# Design review: an antibody Fv against Helicobacter RQC P-site tRNA stabilizing factor

The starting design is an antibody Fv modelled against the RQC P-site tRNA stabilizing factor of Helicobacter, where it lies across a helix and the neighboring loops and strand. All structures and binding effects described here are computed predictions, not measurements.

Target sequence, possibly one domain of the protein: MRVDKFINTANIVKKRSLAQDMCESGVVFVNGSVVKSSRNVKIGDVIELKYLNGTKRYRVLEIPILKSIPKSQSQRYAIEI

Starting design: VH: QVQLQESGPGLVKPSETLSLTCTVSGFSITRYALHWVRQAPGKGLEWLGVIYLFISIIYNTPFTSRLTISVDTSKNQFSLKLSSVTAADTAVYYCARMKRLAFDHWGQGTLVTVSS VL: EIVLTQSPDFQSVTPKEKVTITCRASQSVDDMLHWYQQKPDQSPKLLIKHATTLASGIPSRFSGSGSGTDFTLTINSLEAEDAATYYCQQSHIYPLTFGQGTKLEIK

Co-folded model of the target and the binder:
Amino acid sequence: MRVDKFINTANIVKKRSLAQDMCESGVVFVNGSVVKSSRNVKIGDVIELKYLNGTKRYRVLEIPILKSIPKSQSQRYAIEI
Amino acid sequence: QVQLQESGPGLVKPSETLSLTCTVSGFSITRYALHWVRQAPGKGLEWLGVIYLFISIIYNTPFTSRLTISVDTSKNQFSLKLSSVTAADTAVYYCARMKRLAFDHWGQGTLVTVSS
Amino acid sequence: EIVLTQSPDFQSVTPKEKVTITCRASQSVDDMLHWYQQKPDQSPKLLIKHATTLASGIPSRFSGSGSGTDFTLTINSLEAEDAATYYCQQSHIYPLTFGQGTKLEIK
């Protein structure tokens, strides 16, 4: 699953278009490096989002099969670390 | 159509603050990461920092204590302030738009000279 | 910090000949390596993005190749207007960095 889709599907970023724009603007990191929006994520990857007030870091636990996930289930797929 | 234009004083005294504004047209500054890059006379390009609206700011390490990048969305502008300047800060300053991780459009550049 | 080292620093070239410029990264930047052309007293212009993709409006005599640490910009039939300084730039790891530049002059 593409990183832009993953962070949207896992409810890390609310809009898919924003998730893609963040990747293309160089503010989304996988395992410490800037990645293209099309980068496929793997279980165990660490995703970072650099915000003005700090960095949010998430570990990928599971790759979703469904296009959308209820917010109550977001922790199944990614946990903040 | 897409245009970026730097403006500000061409001469700044040592120890003072260099202040520049980039005015953009043909796109909204809320959609793209916006960068400052400089080039000392006869030298190469040096990346200073980036702002992505209200989400992210990243500065090049030597500048973290002196550099501020900010936005004014109502004027479609973003700005650079560099404090405590020396002659080493004399350069042409460029603003640039990042699209798909590359600088696809640049301003024309403005020379700032730091001199007494 | 990723250091980008270009070669050569300077080259004097004859029109219509093939020109090759290299960029070597101190560590992998995947394909996130871009090339810019800067003519005297002008701002840089994007030529190649992501190692190989020609930017909009750039003539097909320009091409790029490579991935990881070793990258090449090629001008297959040099034109007089190609006299400029060429820079590689990586966007994989912050801080973003440029190569030192390669200046091409016409003989």
């Amino acid at each position: 699953m593409r990183v832009d889709k993953f962070i949207n599907t896992a409810n890390i970023v609310k809009k898919r278009s924003l998730a893609q724009d963040m990747c293309e603007s160089g503010v989304v990191f996988v395992n410490g490096s800037v990645v293209k929006s099309s980068r496929n994520v793997k279980i165990g990857d660490v995703i970072e989002l650099k915000y003005l007030n700090g960095t949010k870091r998430y570990r990928v636990l599971e790759i979703p099969i469904l296009k959308s996930i209820p917010k109550s289930q977001s922790q199944r797929y990614a946990i903040e670390i | 159509q897409v245009q970026l234009q730097e403006s500000g004083p061409g001469l700044v005294k040592p120890s003072e603050t260099l202040s520049l504004t980039c005015t953009v047209s043909g796109f909204s500054i809320t959609r793209y990461a916006l960068h400052w890059v400089r080039q000392a006379p006869g030298k190469g390009l040096e990346w200073l920092g980036v702002i992505y609206l209200f989400i992210s700011i990243i500065y090049n390490t030597p500048f973290t204590s002196r550099l501020t990048i900010s936005v004014d969305t109502s004027k479609n502008q973003f700005s650079l302030k560099l404090s405590s300047v020396t002659a080493a800060d004399t350069a042409v300053y460029y603003c640039a738009r990042m699209k798909r991780l590359a600088f696809d459009h640049w301003g024309q550049g403005t020379l700032v000279t730091v001199s007494s | 910090e990723i250091v980008l080292t270009q070669s050569p620093d300077f080259q004097s070239v004859t029109p219509k000949e093939k020109v090759t410029i290299t960029c070597r990264a101190s560590q992998s930047v995947d394909d996130m390596l871009h090339w810019y052309q800067q003519k005297p007293d002008q701002s840089p212009k994007l030529l190649i993005k992501h190692a190989t993709t020609l930017a909009s409006g750039i003539p097909s005599r320009f091409s790029g190749s490579g991935s990881g640490t070793d990258f090449t910009l090629t001008i297959n039939s040099l034109e007089a207007e190609d006299a400029a300084t060429y820079y590689c730039q990586q966007s994989h790891i912050y801080p973003l960095t440029f190569g030192q530049g390669t200046k091409l002059e016409i003989k």

Binder residues carry H: or L: for the heavy or light chain, and target residues have no prefix. Numbering is sequential along each chain.

The heavy chain covers the helix, with H:Y52 against M22, S25 and nearby V27, and H:A33 and H:M98 against S25. H:L101 makes a backbone hydrogen bond with E24 while reaching V34 and K36, and CDR-H2 runs along K50 to L52. The light chain covers the loop from S33 to K36, including a salt bridge from L:D31 to K36, and sets L:Y94 among G26, F29 and V34. Each candidate is compared with its parent, the best design up to that point.

## The target helix and its surroundings

The first candidate combines H:Y52L, H:I55L, H:M98L and H:L101N. Three of the original residues meet the helix, while H:I55 rests on Y51 and bonds to the L52 backbone. Predicted binding is far weaker. No reliable pose emerges, so the loss cannot be traced to a particular contact.

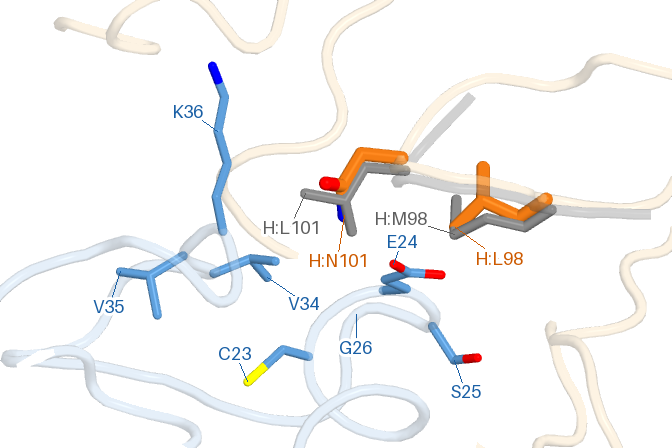
H:L101N and H:M98L near E24, S25, V34 and K36, with old side chains in gray, new ones in orange and target residues in blue. Each close-up shows one of several predicted models, with close polar atoms joined by dashes; the discussion ignores those that don't recur across predictions.

H:Y52Q alone replaces the ring lying on M22, S25 and V27. The candidate is predicted to bind far worse, and its placement is uncertain. A flexible, polar glutamine probably cannot replace a broad ring on this partly hydrophobic surface.

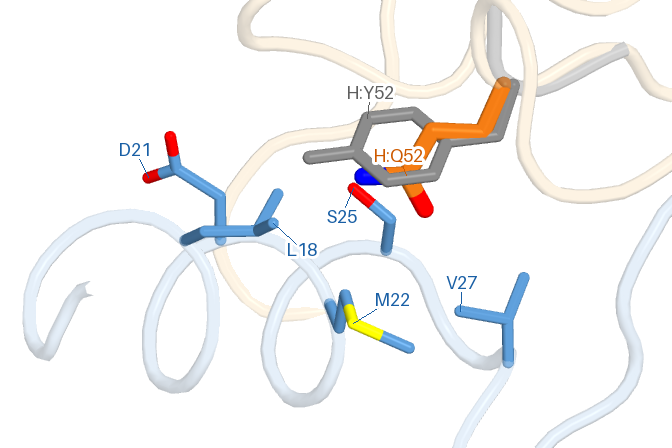
H:Y52Q beside M22, S25 and V27.

Next come H:Y52F, H:F54K, H:I57L and H:R100G. In the parent, the tyrosine covers the same patch, H:F54 grazes L52, H:I57 packs against L52 and H:R100 leans on E24. The set is computed to be favorable and becomes the parent. H:F52 keeps M22 and S25 but trades V27 for L18 and D21, and H:G100 makes a backbone hydrogen bond to E24. H:K54 and H:L57 meet L52 much as before, H:I55 gains L18, and L:M32 leaves K36. Shedding the hydroxyl and the long arginine may let the loops settle along the helix, though no mutation can be credited alone.

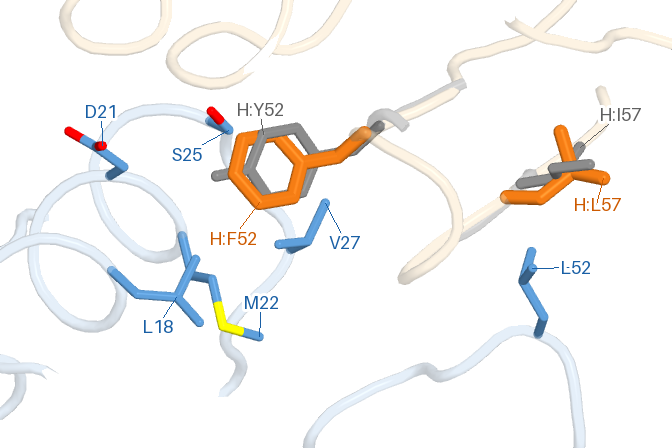
H:Y52F and H:I57L with L18, D21, M22, S25, V27 and L52.

L:I93N changes a CDR-L3 residue that only brushes S33. Predicted binding is essentially unchanged, and the parent stays. The asparagine bonds to the G32 backbone while L:H92 loses a hydrogen bond to the V34 backbone, so the effects may cancel.

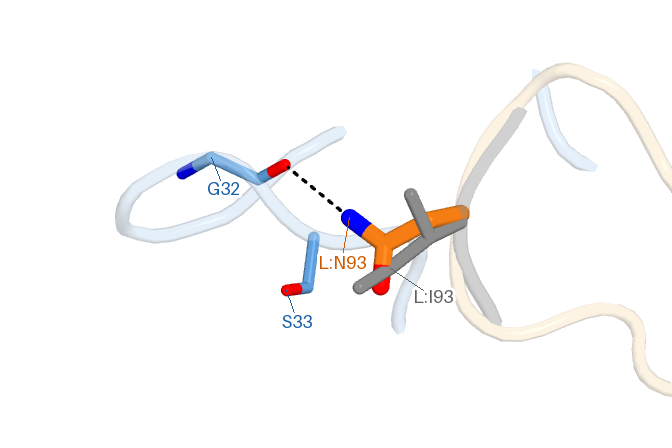
L:I93N beside G32 and S33.

Another candidate pairs the reversions H:F52Y and H:L57I, at the helix and L52, with H:M98I at S25 and H:L101N at E24, V34 and K36. It is computed to be strongly unfavorable. The tyrosine returns to its earlier contacts, and both isoleucines keep their predecessors' partners. H:N101 bonds to the C23 and E24 backbones but gives up V34 and K36, while H:I55 loses L18 and H:G100 loses its bond to E24. The new polar contacts apparently do not repay these losses.

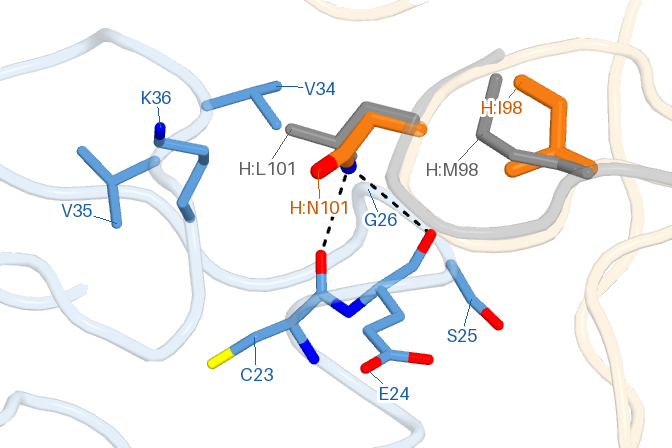
H:L101N and H:M98I near C23, E24, S25, V34 and K36.

## CDR-H1 and the neighboring heavy-chain loops

H:A33V, H:I55T, H:S56T and L:S91H are made together. H:A33 touches and hydrogen-bonds to S25, H:I55 and H:S56 bond to the L52 and K50 backbones, and L:S91 skims V34. Predicted binding is much weaker. Although L:H91 packs against V34, both threonines lose those backbone bonds and H:L57 leaves L52. This release of CDR-H2 is a plausible cause, but which mutation drives it is unclear.

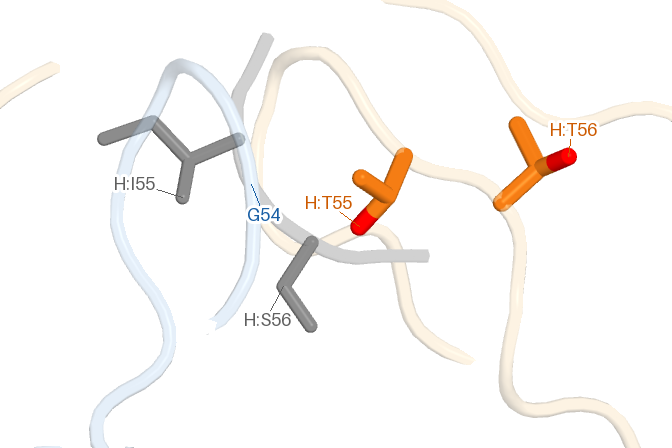
H:I55T and H:S56T near G54, with the old binder laid onto the new pose.

H:R31L, H:Y32L, H:F52W and L:D31L alter, respectively, a salt bridge to D21, a glancing contact with S25, the ring on the helix and a salt bridge to K36. The result is predicted to bind much worse and has no dependable pose. Removing the charged partners could be responsible, as could the bulk of tryptophan.

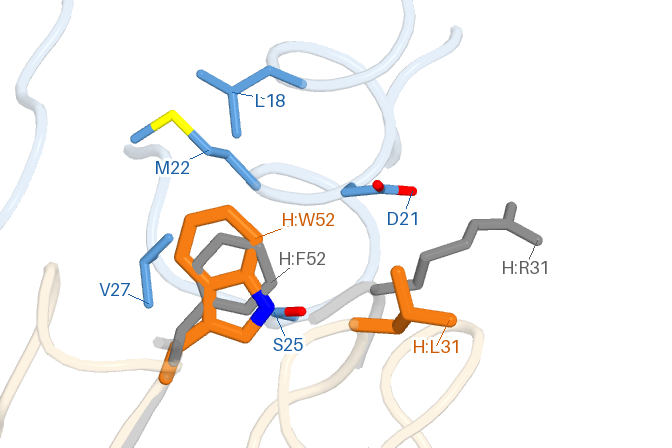
H:F52W and H:R31L near L18, D21, M22 and S25.

H:A33G removes just the methyl group resting on S25. Predicted binding is stronger, and this candidate becomes the parent. Glycine keeps the backbone hydrogen bond to S25, and H:R31 now packs against D21 as well as pairing with its charge. The methyl may have held CDR-H1 slightly off the helix.

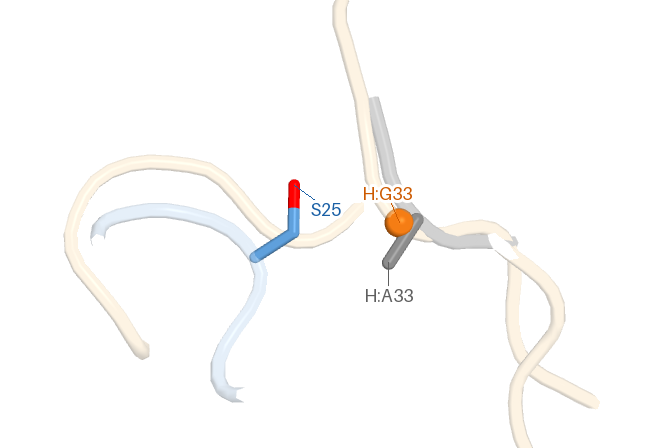
H:A33G beside S25.

The next set is H:R31Q, H:S56N, H:L101N and L:S91T. In the parent, H:R31 pairs with D21, H:S56 meets V27 and K50, H:L101 spans E24, V34 and K36, and L:S91 lies at the edge of V34. The combination is computed to be highly unfavorable. H:N56 and L:T91 preserve the earlier contacts, but the D21 salt bridge disappears and H:N101 again leaves V34 and K36. Every candidate carrying H:L101N fares poorly, which suggests a need for hydrophobic packing there, although the mutation is never isolated.

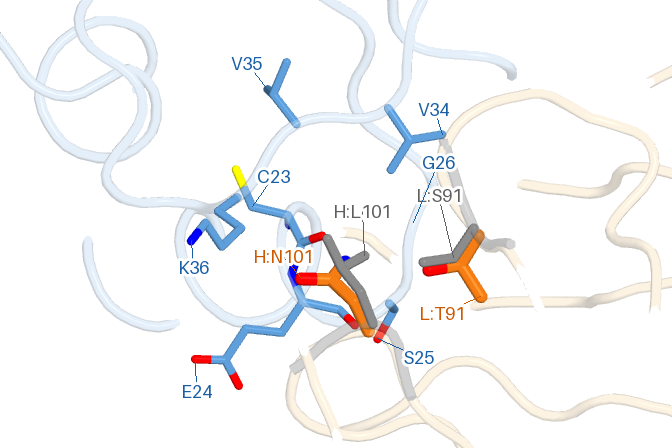
H:L101N and L:S91T near C23, E24, V34 and K36.

H:K99D reverses the charge of a CDR-H3 residue that scarcely reaches E24. It is computed to be about neutral and is not kept. The aspartate sits near the like-charged E24, and H:R31 loses its packing on D21. These contacts do not explain the tolerance.

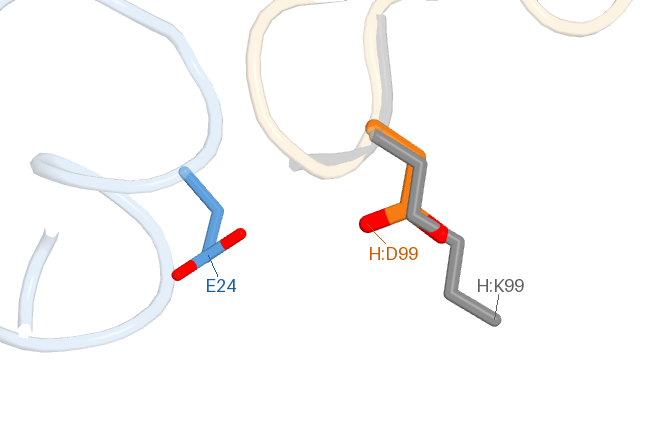
H:K99D beside E24.

H:I29L changes a residue with no lasting target contact. Predicted binding holds level, and the parent stays. Leucine also makes no consistent contact, which probably explains the indifference.

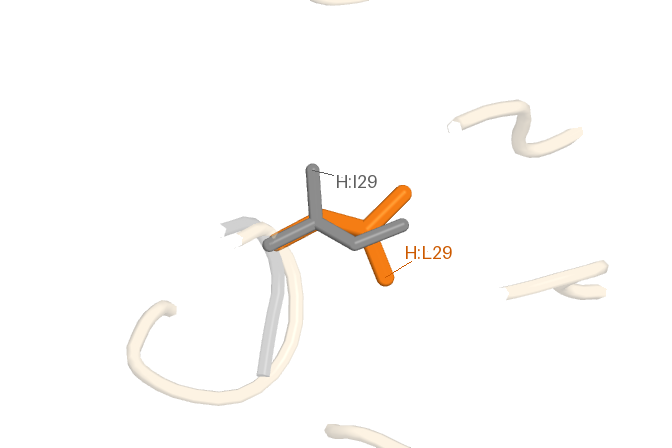
H:I29L, with no target residue close enough to draw.

## CDR-L3, CDR-H2 and the target loops

L:I93K revisits the isoleucine at the fringe of S33. The candidate is predicted to bind about as well as the parent and is not carried forward. Lysine packs against S33, and L:H92 gains a hydrogen bond to it. As with asparagine, extra contacts at this edge seem to be worth little.

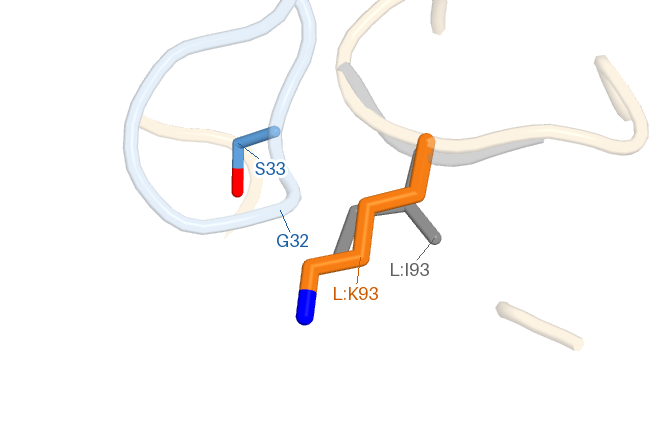
L:I93K beside G32 and S33.

H:R31N, H:G33R, H:I58A and L:Y94V reach across the site. The old residues meet D21 and S25 through CDR-H1, F29 and K50 through H:I58, and G26, F29 and V34 through L:Y94. Predicted binding is far weaker, and no pose can be trusted. Arginine may crowd the helix, while the shortened side chains may leave D21 unpaired and F29 uncovered.

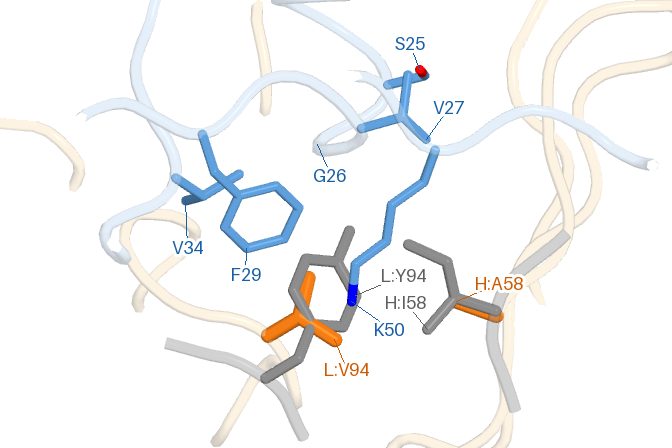
L:Y94V and H:I58A near G26, F29, V34 and K50.

H:F52I, H:S56Y, H:I58D and H:L101I replace the ring on the helix, two residues beside K50 and the leucine on V34 and K36. Together they are computed to be very unfavorable. The binding geometry is unresolved, so lost aromatic packing, crowding at H:56 and a charge beside F29 are only possible reasons.

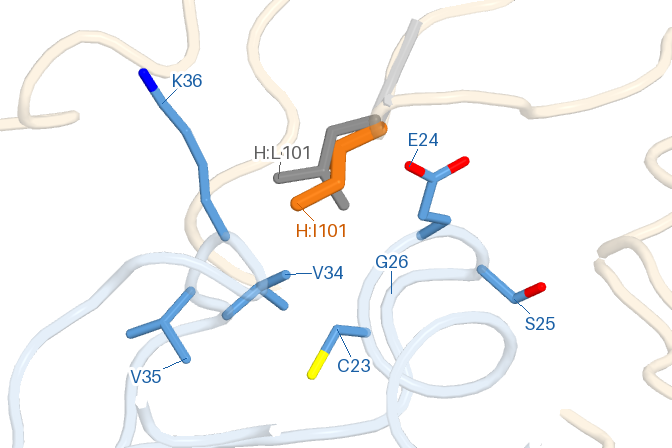
H:L101I near E24, V34 and K36.

L:H92F replaces a histidine that lies on S33 and hydrogen-bonds to V34. There is little change in predicted binding, and the parent stays. Phenylalanine keeps the S33 packing and the backbone-to-backbone bond, suggesting that the histidine's additional bond to V34 is dispensable.

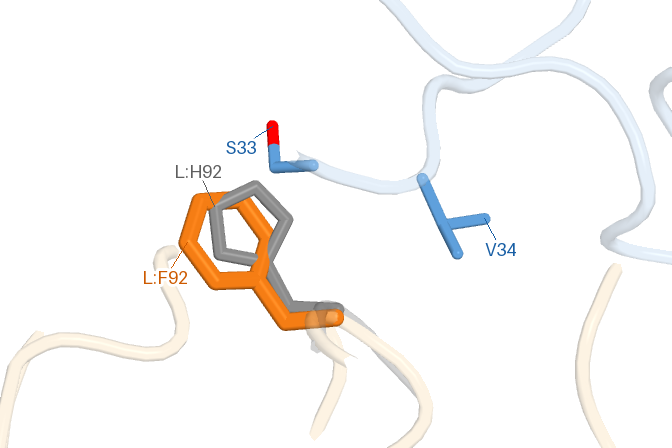
L:H92F beside S33 and V34.

H:Y32L and H:G33E, both at S25, are combined with L:S91N beside V34 and L:Y94F on G26, F29 and V34. This candidate is predicted to bind worse. H:E33 packs against S25 without the backbone bond, and L:F94 retains only F29, losing the bond to G26. H:H35 gains a bond to the S25 backbone, and H:V50 and H:I58 reach V27, but H:R31 loses its D21 packing. The interface seems to shift into a poorer fit.

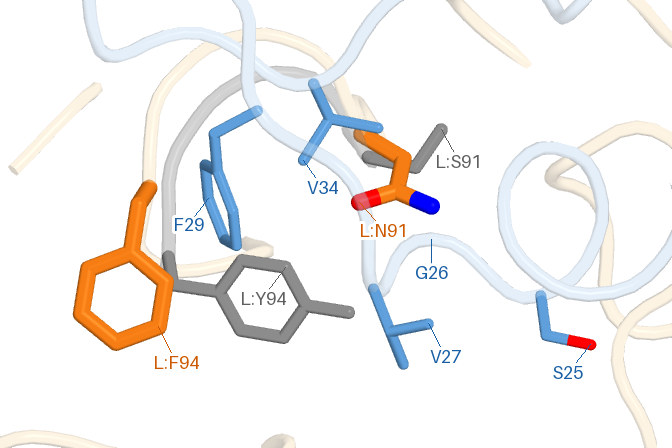
L:Y94F and L:S91N near G26, F29 and V34.

H:L57I, H:I58F, H:K99R and L:I93T change the packing on L52 and on F29 and K50, along with faint contacts to E24 and S33. Predicted binding is much weaker. H:F58 keeps its partners and adds V27, L:T93 leaves the target, and L:H92 loses a bond to V34. These modest changes do not account for so large a loss, though the ring at H:58 may fit poorly.

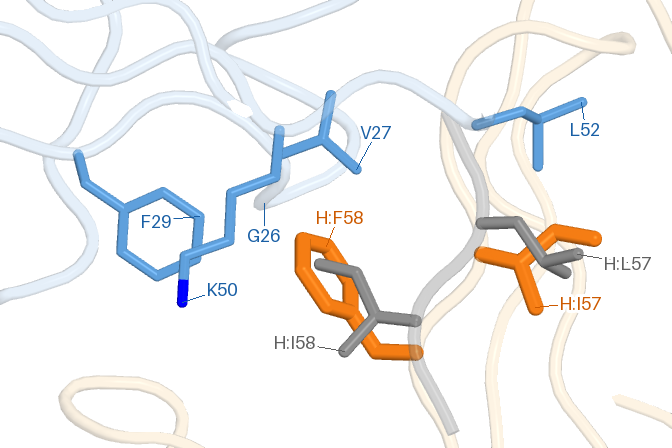
H:I58F and H:L57I near V27, F29, K50 and L52.

H:L57A trims the leucine resting on L52. The mutation is computed to be roughly neutral and is not adopted. Alanine only grazes K50 and L52, so side-chain packing here appears to contribute little.

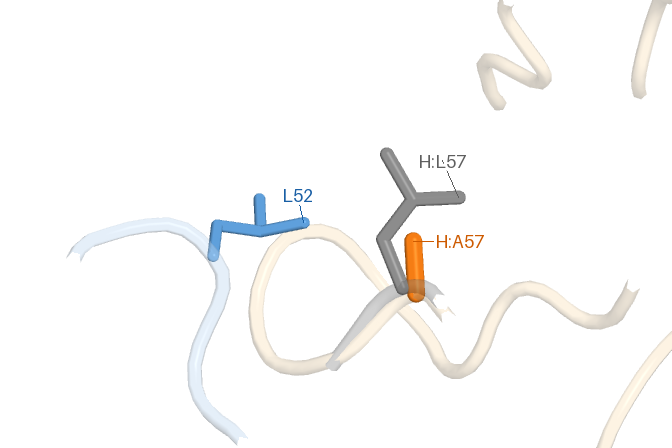
H:L57A beside L52.

## The whole interface

The best design carries H:A33G, H:Y52F, H:F54K, H:I57L and H:R100G, with the light chain unchanged. It is predicted to bind far better than the starting design, and its interface is modelled with confidence.

Final design: VH: QVQLQESGPGLVKPSETLSLTCTVSGFSITRYGLHWVRQAPGKGLEWLGVIFLKISLIYNTPFTSRLTISVDTSKNQFSLKLSSVTAADTAVYYCARMKGLAFDHWGQGTLVTVSS VL: EIVLTQSPDFQSVTPKEKVTITCRASQSVDDMLHWYQQKPDQSPKLLIKHATTLASGIPSRFSGSGSGTDFTLTINSLEAEDAATYYCQQSHIYPLTFGQGTKLEIK

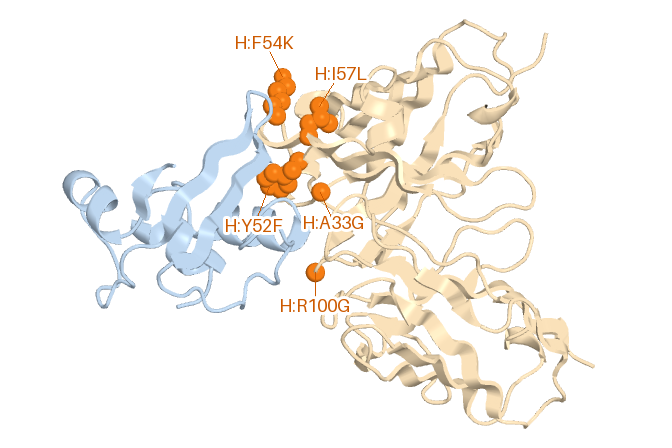
The final complex, with the target in pale blue, the binder in pale orange and side chains that differ from the start as orange spheres.

Along the helix, the predictions favor a close fit, with glycine at H:33, phenylalanine at H:52 and arginine at H:31 to pair with D21. Single mutations support glycine over alanine at H:33 and a ring over glutamine at H:52. The other preferences, including glycine at H:100, rest on combined mutations and are less certain.

Around the helix, they favor leucine at H:101 over V34 and K36, isoleucine at H:58 and tyrosine at L:94 around F29, and aspartate at L:31 opposite K36. They also favor keeping H:I55 and H:S56 bonded to the L52 and K50 backbones. H:29, H:57, H:99, L:92 and L:93 tolerate the single mutations tried, without predicted gain.

The predictions argue against larger side chains at H:33, non-aromatic residues at H:52, asparagine at H:101, removal of the salt bridges and changes that lift CDR-H2 off the target strand.